User: The target is a KTSC domain-containing protein from Bacillus: MAHRCSHPYRIYSRKVEWNVQKVIETEYHLHLYDDRVVAEDREFRLADIYDVSYREQSSFGFLYLHTNHGLYPYKVYISPEDFIRQYRIAAGKAY

The starting nanobody, numbered sequentially along its chain, is: EVQLVESGGGLVQPGGSLRLSCAASGRTDDLIVMAWFRQAPGQEREFVAGIFVNVNYPLYADSVRGRFTNSRDNSKNTLYLQMNSLRAEDTAVYYCAASLTFDRDYYRKASEYLYWGQGTLVTVSS

This is the structural model for those sequences.
Amino acid sequence: MAHRCSHPYRIYSRKVEWNVQKVIETEYHLHLYDDRVVAEDREFRLADIYDVSYREQSSFGFLYLHTNHGLYPYKVYISPEDFIRQYRIAAGKAY
Amino acid sequence: EVQLVESGGGLVQPGGSLRLSCAASGRTDDLIVMAWFRQAPGQEREFVAGIFVNVNYPLYADSVRGRFTNSRDNSKNTLYLQMNSLRAEDTAVYYCAASLTFDRDYYRKASEYLYWGQGTLVTVSS
Repeated sequence: MAHRCSHPYRIYSRKVEWNVQKVIETEYHLHLYDDRVVAEDREFRLADIYDVSYREQSSFGFLYLHTNHGLYPYKVYISPEDFIRQYRIAAGKAY
Repeated sequence: EVQLVESGGGLVQPGGSLRLSCAASGRTDDLIVMAWFRQAPGQEREFVAGIFVNVNYPLYADSVRGRFTNSRDNSKNTLYLQMNSLRAEDTAVYYCAASLTFDRDYYRKASEYLYWGQGTLVTVSS
């Protein structure tokens, strides 16, 4: 099934190498479908998302999924304007 | 590279109030969540309250919901914990913690937090 669009996000994680803790950043994608948003570790039905918002920092920002189960933050380095617009179209909220 | 400094602990009577502060400094732009944990003698650190750094969305342990309020001063990069209706079981060292990640299932575990303060003692006693 083809998705409508995708948007990259990154997660920091800690990795122990040679008895030294390292902080690494791994890129994943949010995939928007007609009925859902799919992240690396979970899936959200559009019916369970009531808003998607963005808070800009300097060189990056946070995209927030507002869901029936709470708020889910995603760190993004590219403005998610197109992703949010496509979400609103798919959820019947644009225009 | 993030430093957290707690303040505001002290001795208070049952039913009283106290306000804790956590000042964050250093490379704070990447923080997603800040939280308060507490540790009573002989116990493990216990999640108390959290908040997303860039949006006013607080998280509370069931034991403090309705009595404690998280808030942030964005201009000073400072997290506050207003503690009302304090009880003897709230006696603990309170720690500020911060993370670059957030896991909806595991955010209450201390192992999810990369940065920690030194702690501030709260004693609730007559």

Reply: All structures and effects on binding here are a prediction model's plausible guesses, not measurements.

User: What does Asp30Ser + Phe102Ile + Ser111Thr do to the binder in the first round?

Reply: Binder Asp30 hydrogen-bonds to target Tyr12, rests against Tyr12 and Phe60, and forms a salt bridge with Lys75. Binder Phe102 touches target Pro73, and the Ser111 backbone hydrogen-bonds to target Arg14. The variant comes out far behind in the prediction, with no reliable pose. Losing the salt bridge may matter, but no change is isolated. The starting design remains the parent sequence, on which each round builds.

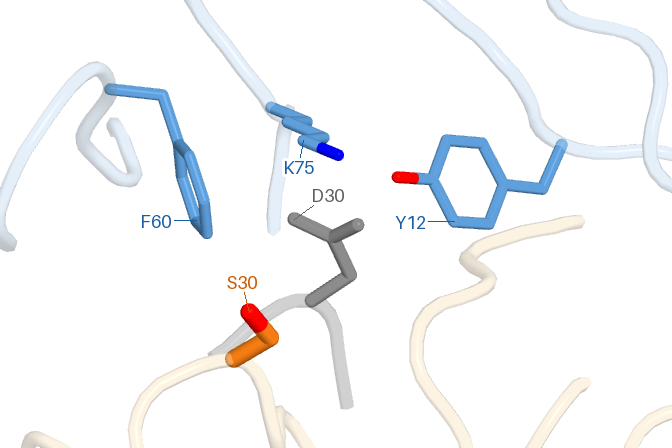
Asp30Ser is shown with the old side chain gray, the new one orange, and target Tyr12, Phe60 and Lys75 blue. Each close-up shows one of several predicted models, with close polar atoms joined by dashes; only those that persist from model to model count as bonds in the text.

User: What about Phe52Leu + Tyr57Glu + Leu114Val?

Reply: Phe52 lies against target Leu71 and Pro73, Tyr57 meets target Gly70 and Leu71, and Leu114 grazes target Arg14, Gln21 and Val23. The combination is predicted to impair binding. Its placement is uncertain, but removing both rings plausibly uncovers a hydrophobic patch.

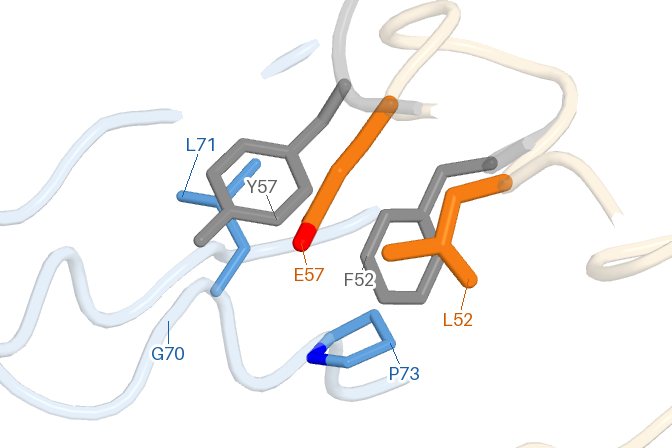
Tyr57Glu and Phe52Leu appear beside target Gly70, Leu71 and Pro73.

User: And Tyr57Arg alone?

Reply: Replacing this CDR2 ring, which rests on target Gly70 and Leu71, is predicted to be strongly deleterious. No dependable pose emerges. A flexible, charged side chain may suit that nonpolar surface poorly.

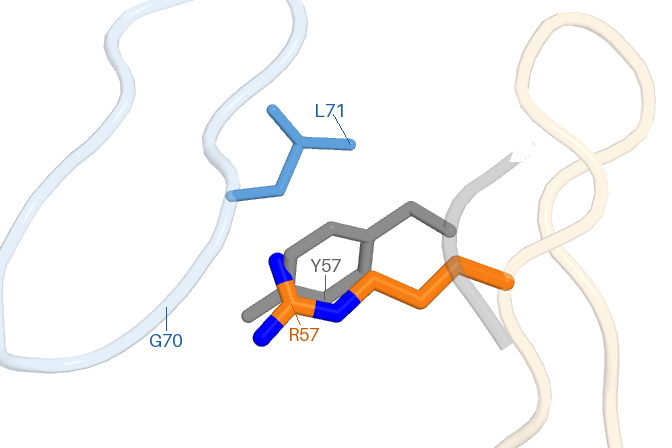
Tyr57Arg is shown with target Gly70 and Leu71.

User: How does Asn54Lys + Arg104Ser + Leu114Glu fare?

Reply: Asn54 hydrogen-bonds to target Gln57 and touches Phe62. Arg104 hydrogen-bonds to the target's His69 backbone and leans on Tyr72, while Leu114 skims the target around Arg14. The set falls far behind in the prediction and cannot be placed confidently. Lost hydrogen bonds could contribute.

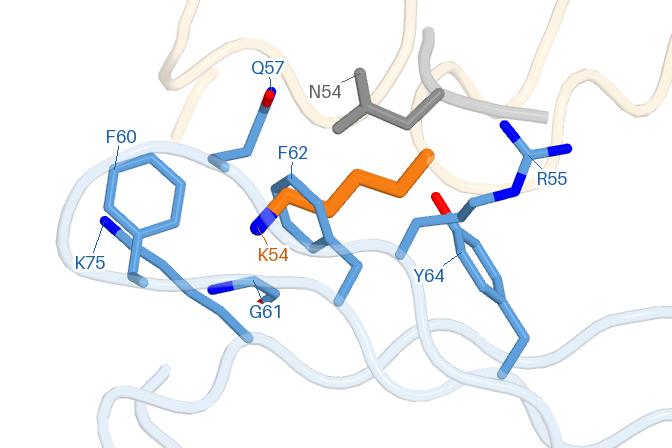
Asn54Lys is overlaid on the parent's pose near target Gln57, Phe62 and Tyr64.

User: What happens with Asp30Trp + Arg104Leu + Tyr113Trp?

Reply: Asp30 bonds with target Tyr12 and Lys75, Arg104 meets target His69 and Tyr72, and Tyr113 brushes target Arg14. The changes are predicted to be deleterious. The pose is unresolved, though tryptophan cannot keep the salt bridge, nor leucine a side-chain hydrogen bond.

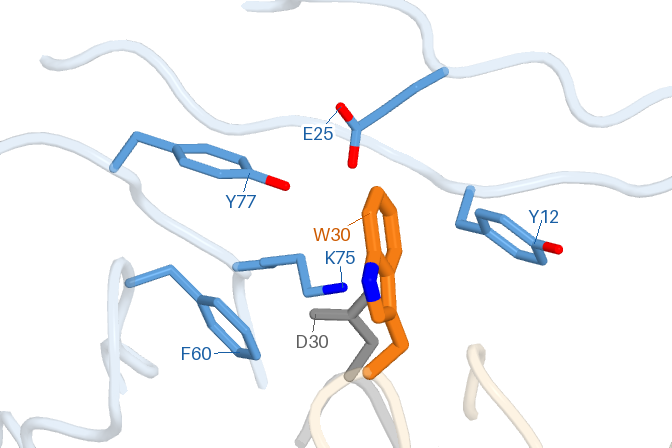
Asp30Trp appears near target Tyr12, Phe60 and Lys75.

User: What does Arg104Lys do?

Reply: This CDR3 arginine reaches the target's His69 backbone and Tyr72. Lysine comes out behind in the prediction. It still touches Tyr72 but loses the hydrogen bond, suggesting that positive charge alone is insufficient.

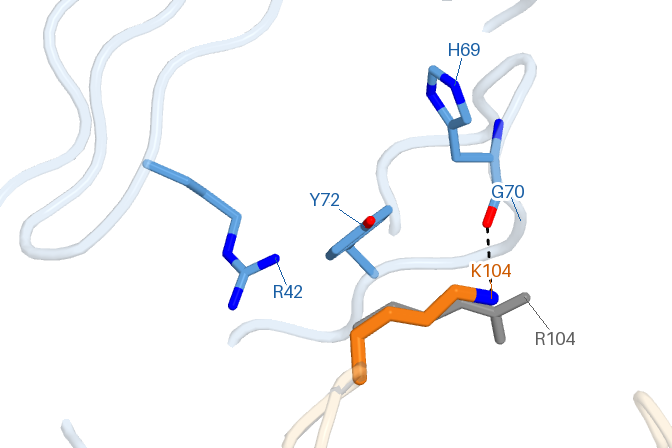
Arg104Lys is shown among target Arg42, His69, Gly70 and Tyr72.

User: And Tyr57Phe?

Reply: Tyr57 sits against target Gly70 and Leu71. Removing its hydroxyl is predicted to impair binding severely, leaving no trustworthy pose. The hydroxyl seems important, though the parent's contacts do not explain why.

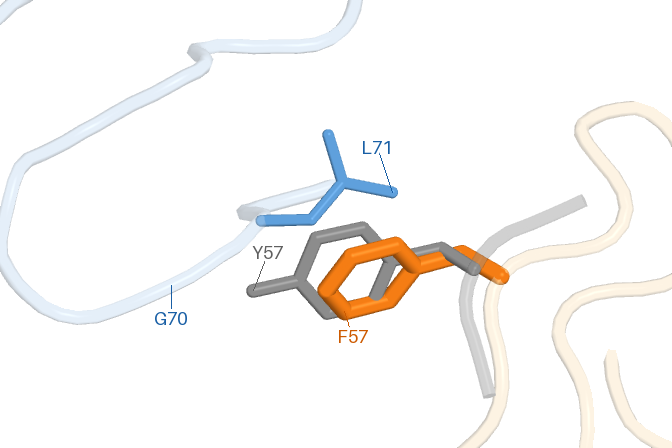
Tyr57Phe appears beside target Gly70 and Leu71.

User: What about Asp29Gly?

Reply: Asp29, in CDR1, touches target Phe60. The change is predicted to be deleterious. With placement uncertain, one possibility is that glycine removes that contact and loosens the loop.

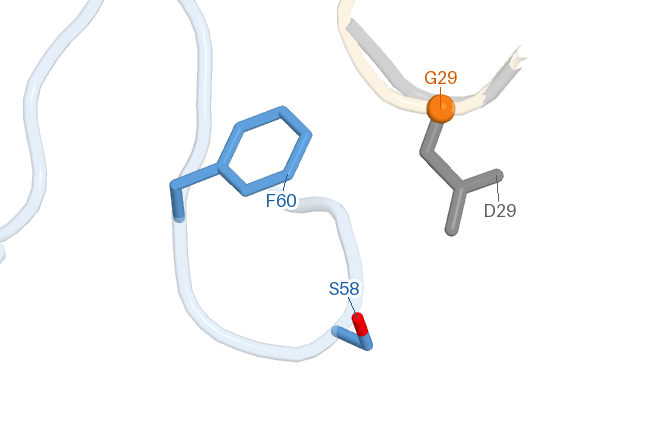
Asp29Gly is overlaid on the parent's pose near target Ser58 and Phe60.

User: How does Thr101Asn fare?

Reply: Thr101, in CDR3, rests on target Tyr12. Asparagine comes out ahead in the prediction and enters the parent sequence. It keeps that contact and hydrogen-bonds to the Tyr12 backbone, probably because its amide reaches farther. This apparently outweighs losing the bond between binder Ser111 and target Arg14.

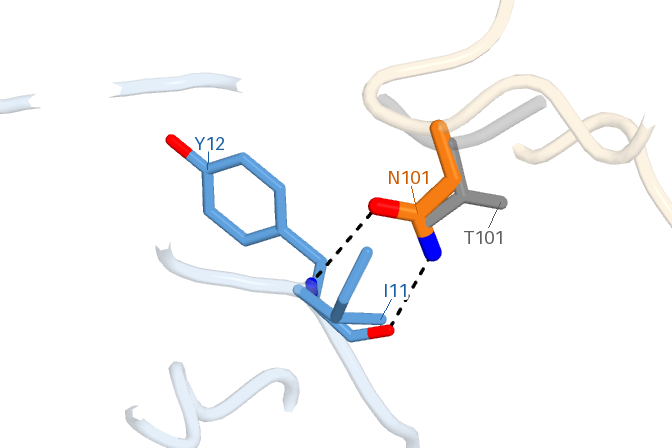
Thr101Asn is shown with target Ile11 and Tyr12.

User: What follows from Ile32Tyr + Asn101Ser + Phe102Leu?

Reply: Ile32 contacts target Phe62 and Pro73, Asn101 bonds to target Tyr12, and Phe102 also meets Pro73. This variant lands far behind in the prediction, without a credible pose. Tyrosine may crowd the site, and serine may not reach the backbone.

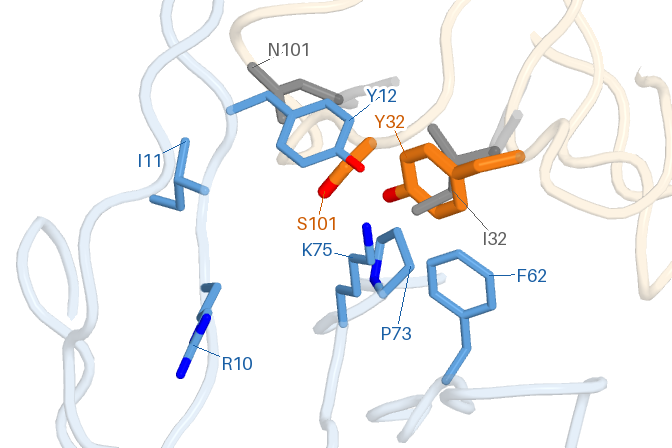
Asn101Ser and Ile32Tyr appear near target Tyr12, Phe62 and Pro73.

User: And Asp29Asn + Ile32Pro + Leu100Met?

Reply: The Asp29 backbone now hydrogen-bonds to target Gln57, Ile32 spans target Phe62 and Pro73, and Leu100 touches target Tyr12. Together the changes are predicted to be strongly deleterious. Met100 keeps its contact, but Asn29 only grazes Gln57 and Pro32 retains just Phe62. Binder Asp30 loses target Tyr12 and Lys75, and binder Asp105 nears the similarly charged target Asp41. Proline may distort CDR1.

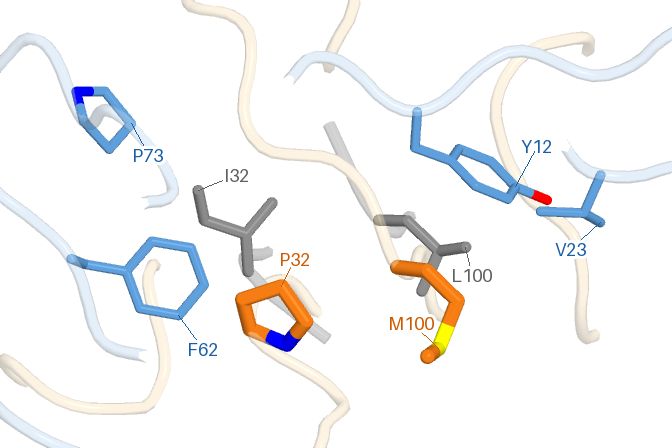
Leu100Met and Ile32Pro are shown with target Tyr12, Val23, Phe62 and Pro73.

User: What does Arg104His do?

Reply: Arg104 still engages the target's His69 backbone and Tyr72. Histidine is predicted to be neutral, so the parent sequence keeps arginine. Both contacts survive, and a new hydrogen bond to Tyr72 perhaps offsets the one lost between binder Asp29 and target Gln57.

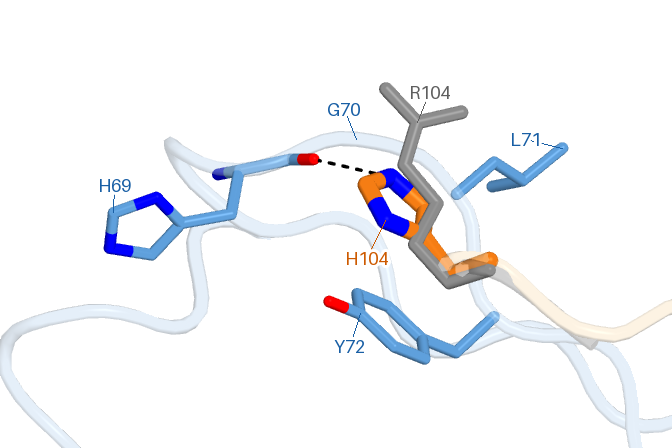
Arg104His appears beside target His69, Gly70, Leu71 and Tyr72.

User: What about Asp30Arg + Ile32Leu + Leu114Val?

Reply: Asp30 engages target Tyr12, Phe60 and Lys75, Ile32 meets target Phe62 and Pro73, and Leu114 skims target Arg14 and Val23. The set is predicted to impair binding greatly. Leu32 keeps both contacts and Val114 settles against Arg14. Arg30 still bonds to Tyr12 but puts a positive charge beside Lys75, making repulsion the likeliest cause.

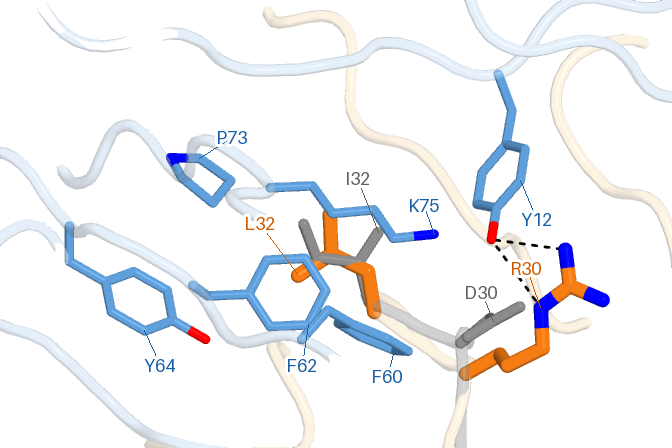
Asp30Arg and Ile32Leu are shown near target Tyr12, Phe62, Pro73 and Lys75.

User: And Ile32Leu + Val55Ile + Arg104Tyr?

Reply: Ile32 touches target Phe62 and Pro73, Val55 target Tyr64, and Arg104 target His69 and Tyr72. The combination is predicted to improve binding and becomes the parent sequence. Leu32 preserves its contacts, while Ile55 adds target Arg55 and Leu71. Tyr104 lies along target Gly70, Leu71 and Tyr72, hydrogen-bonding to the Leu71 backbone. Binder Asn54 gains a bond to target Gln57 and contact with Tyr64, and binder Asp103 forms a salt bridge with target Arg42. Fuller surface coverage probably helps, but no single change can take the credit.

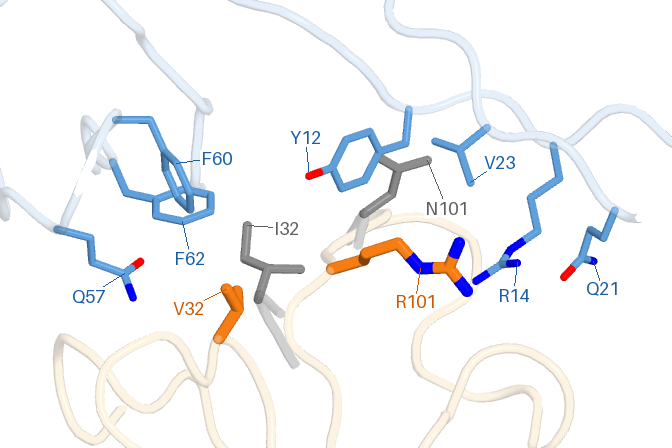
Ile32Val and Asn101Arg appear near target Tyr12, Arg14 and Phe62.

User: How does Ile32Val + Leu100Tyr + Asn101Arg fare, in the round just before that one, when the parent sequence carries only Thr101Asn?

Reply: There Ile32 meets target Phe62 and Pro73, while Leu100 and Asn101 contact target Tyr12. The variant comes out far behind in the prediction, with no reliable placement. Bulkier residues may crowd Tyr12. It is dropped, and the changes carried forward are Thr101Asn, Ile32Leu, Val55Ile and Arg104Tyr.

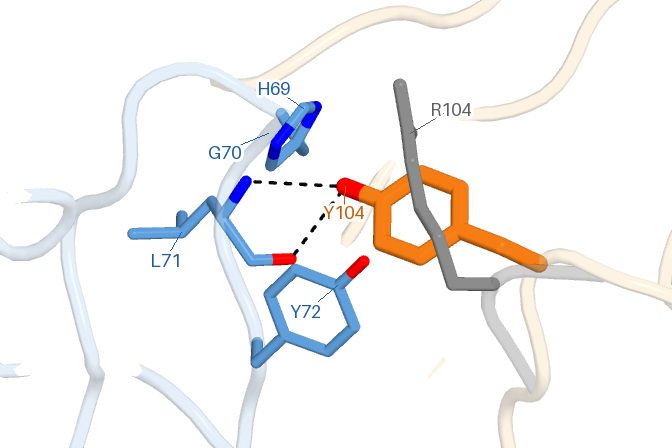
Arg104Tyr is shown with target His69, Gly70, Leu71 and Tyr72.

User: What does Phe52Leu do to that updated parent sequence?

Reply: Phe52 covers target Leu71 and Pro73. Leucine falls behind in the prediction. It only brushes Leu71, which binder Ile55 also stops contacting, although binder Asp105 gains a bond to target Tyr72. The larger ring probably fills this space better.

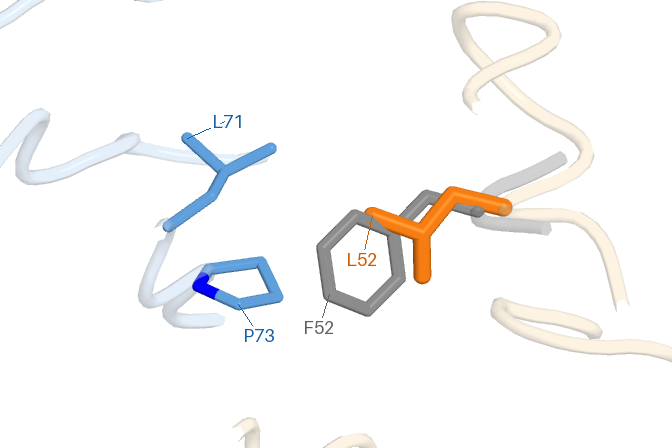
Phe52Leu appears beside target Leu71 and Pro73.

User: And Leu114Thr?

Reply: Leu114 now rests against target Arg14 and Val23. Threonine is predicted to be strongly deleterious. No convincing pose results, and the side chain may be too short and polar.

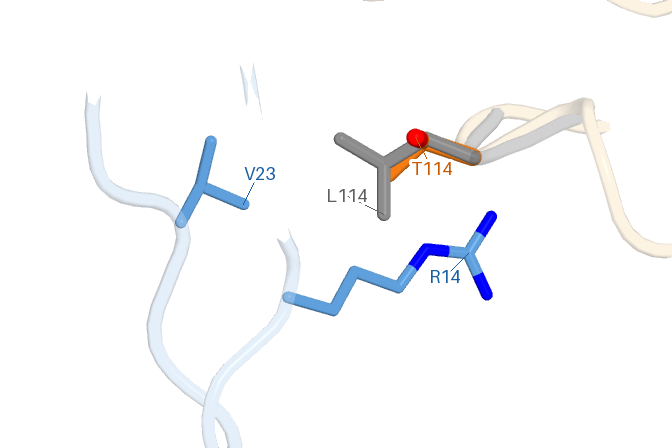
Leu114Thr is overlaid on the parent's pose near target Arg14 and Val23.

User: What about Tyr113Trp?

Reply: The Tyr113 backbone hydrogen-bonds to target Arg14. The change is predicted to be neutral and is not kept. That bond persists, presumably because it needs no particular side chain, though binder Asn54 and Phe102 lose their packing against target Tyr64 and Pro73, respectively.

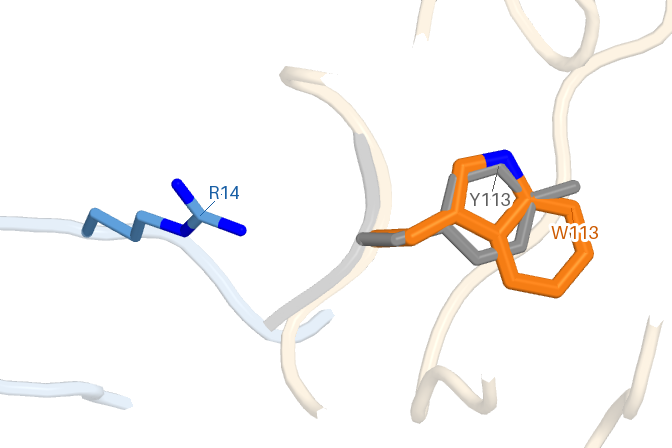
Tyr113Trp is shown with target Arg14.

User: Which design is best overall, and what does this target want?

Reply: Ile32Leu + Val55Ile + Thr101Asn + Arg104Tyr comes out far ahead of the start in the prediction, with a moderately confident interface: EVQLVESGGGLVQPGGSLRLSCAASGRTDDLLVMAWFRQAPGQEREFVAGIFVNINYPLYADSVRGRFTNSRDNSKNTLYLQMNSLRAEDTAVYYCAASLNFDYDYYRKASEYLYWGQGTLVTVSS

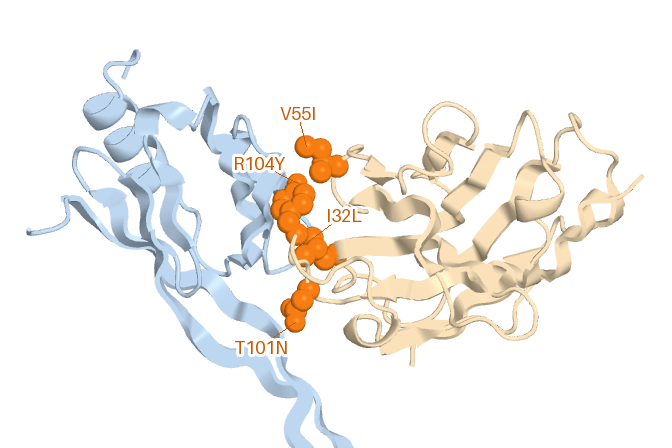
The final complex shows the target pale blue, the binder pale orange, and side chains differing from the start as orange spheres.

The predictions favor hydrophobic coverage of target Phe62, Tyr64, Leu71 and Pro73, using aliphatic binder residues at 32 and 55 and rings at 52 and 102, plus Leu114 against target Arg14 and Val23. They also favor hydrogen bonds to the target's backbone: in this design Asn101 reaches Tyr12, while Tyr57 and Tyr104 reach Leu71. Binder Asp30 and Asp103 complement target Lys75 and Arg42, though neither is tested alone.

They disfavor losing the Tyr57 hydroxyl, shrinking Phe52, or placing glycine at 29, lysine at 104 or threonine at 114. Combined changes also suggest avoiding positive charge at 30, proline at 32 and extra bulk around target Tyr12.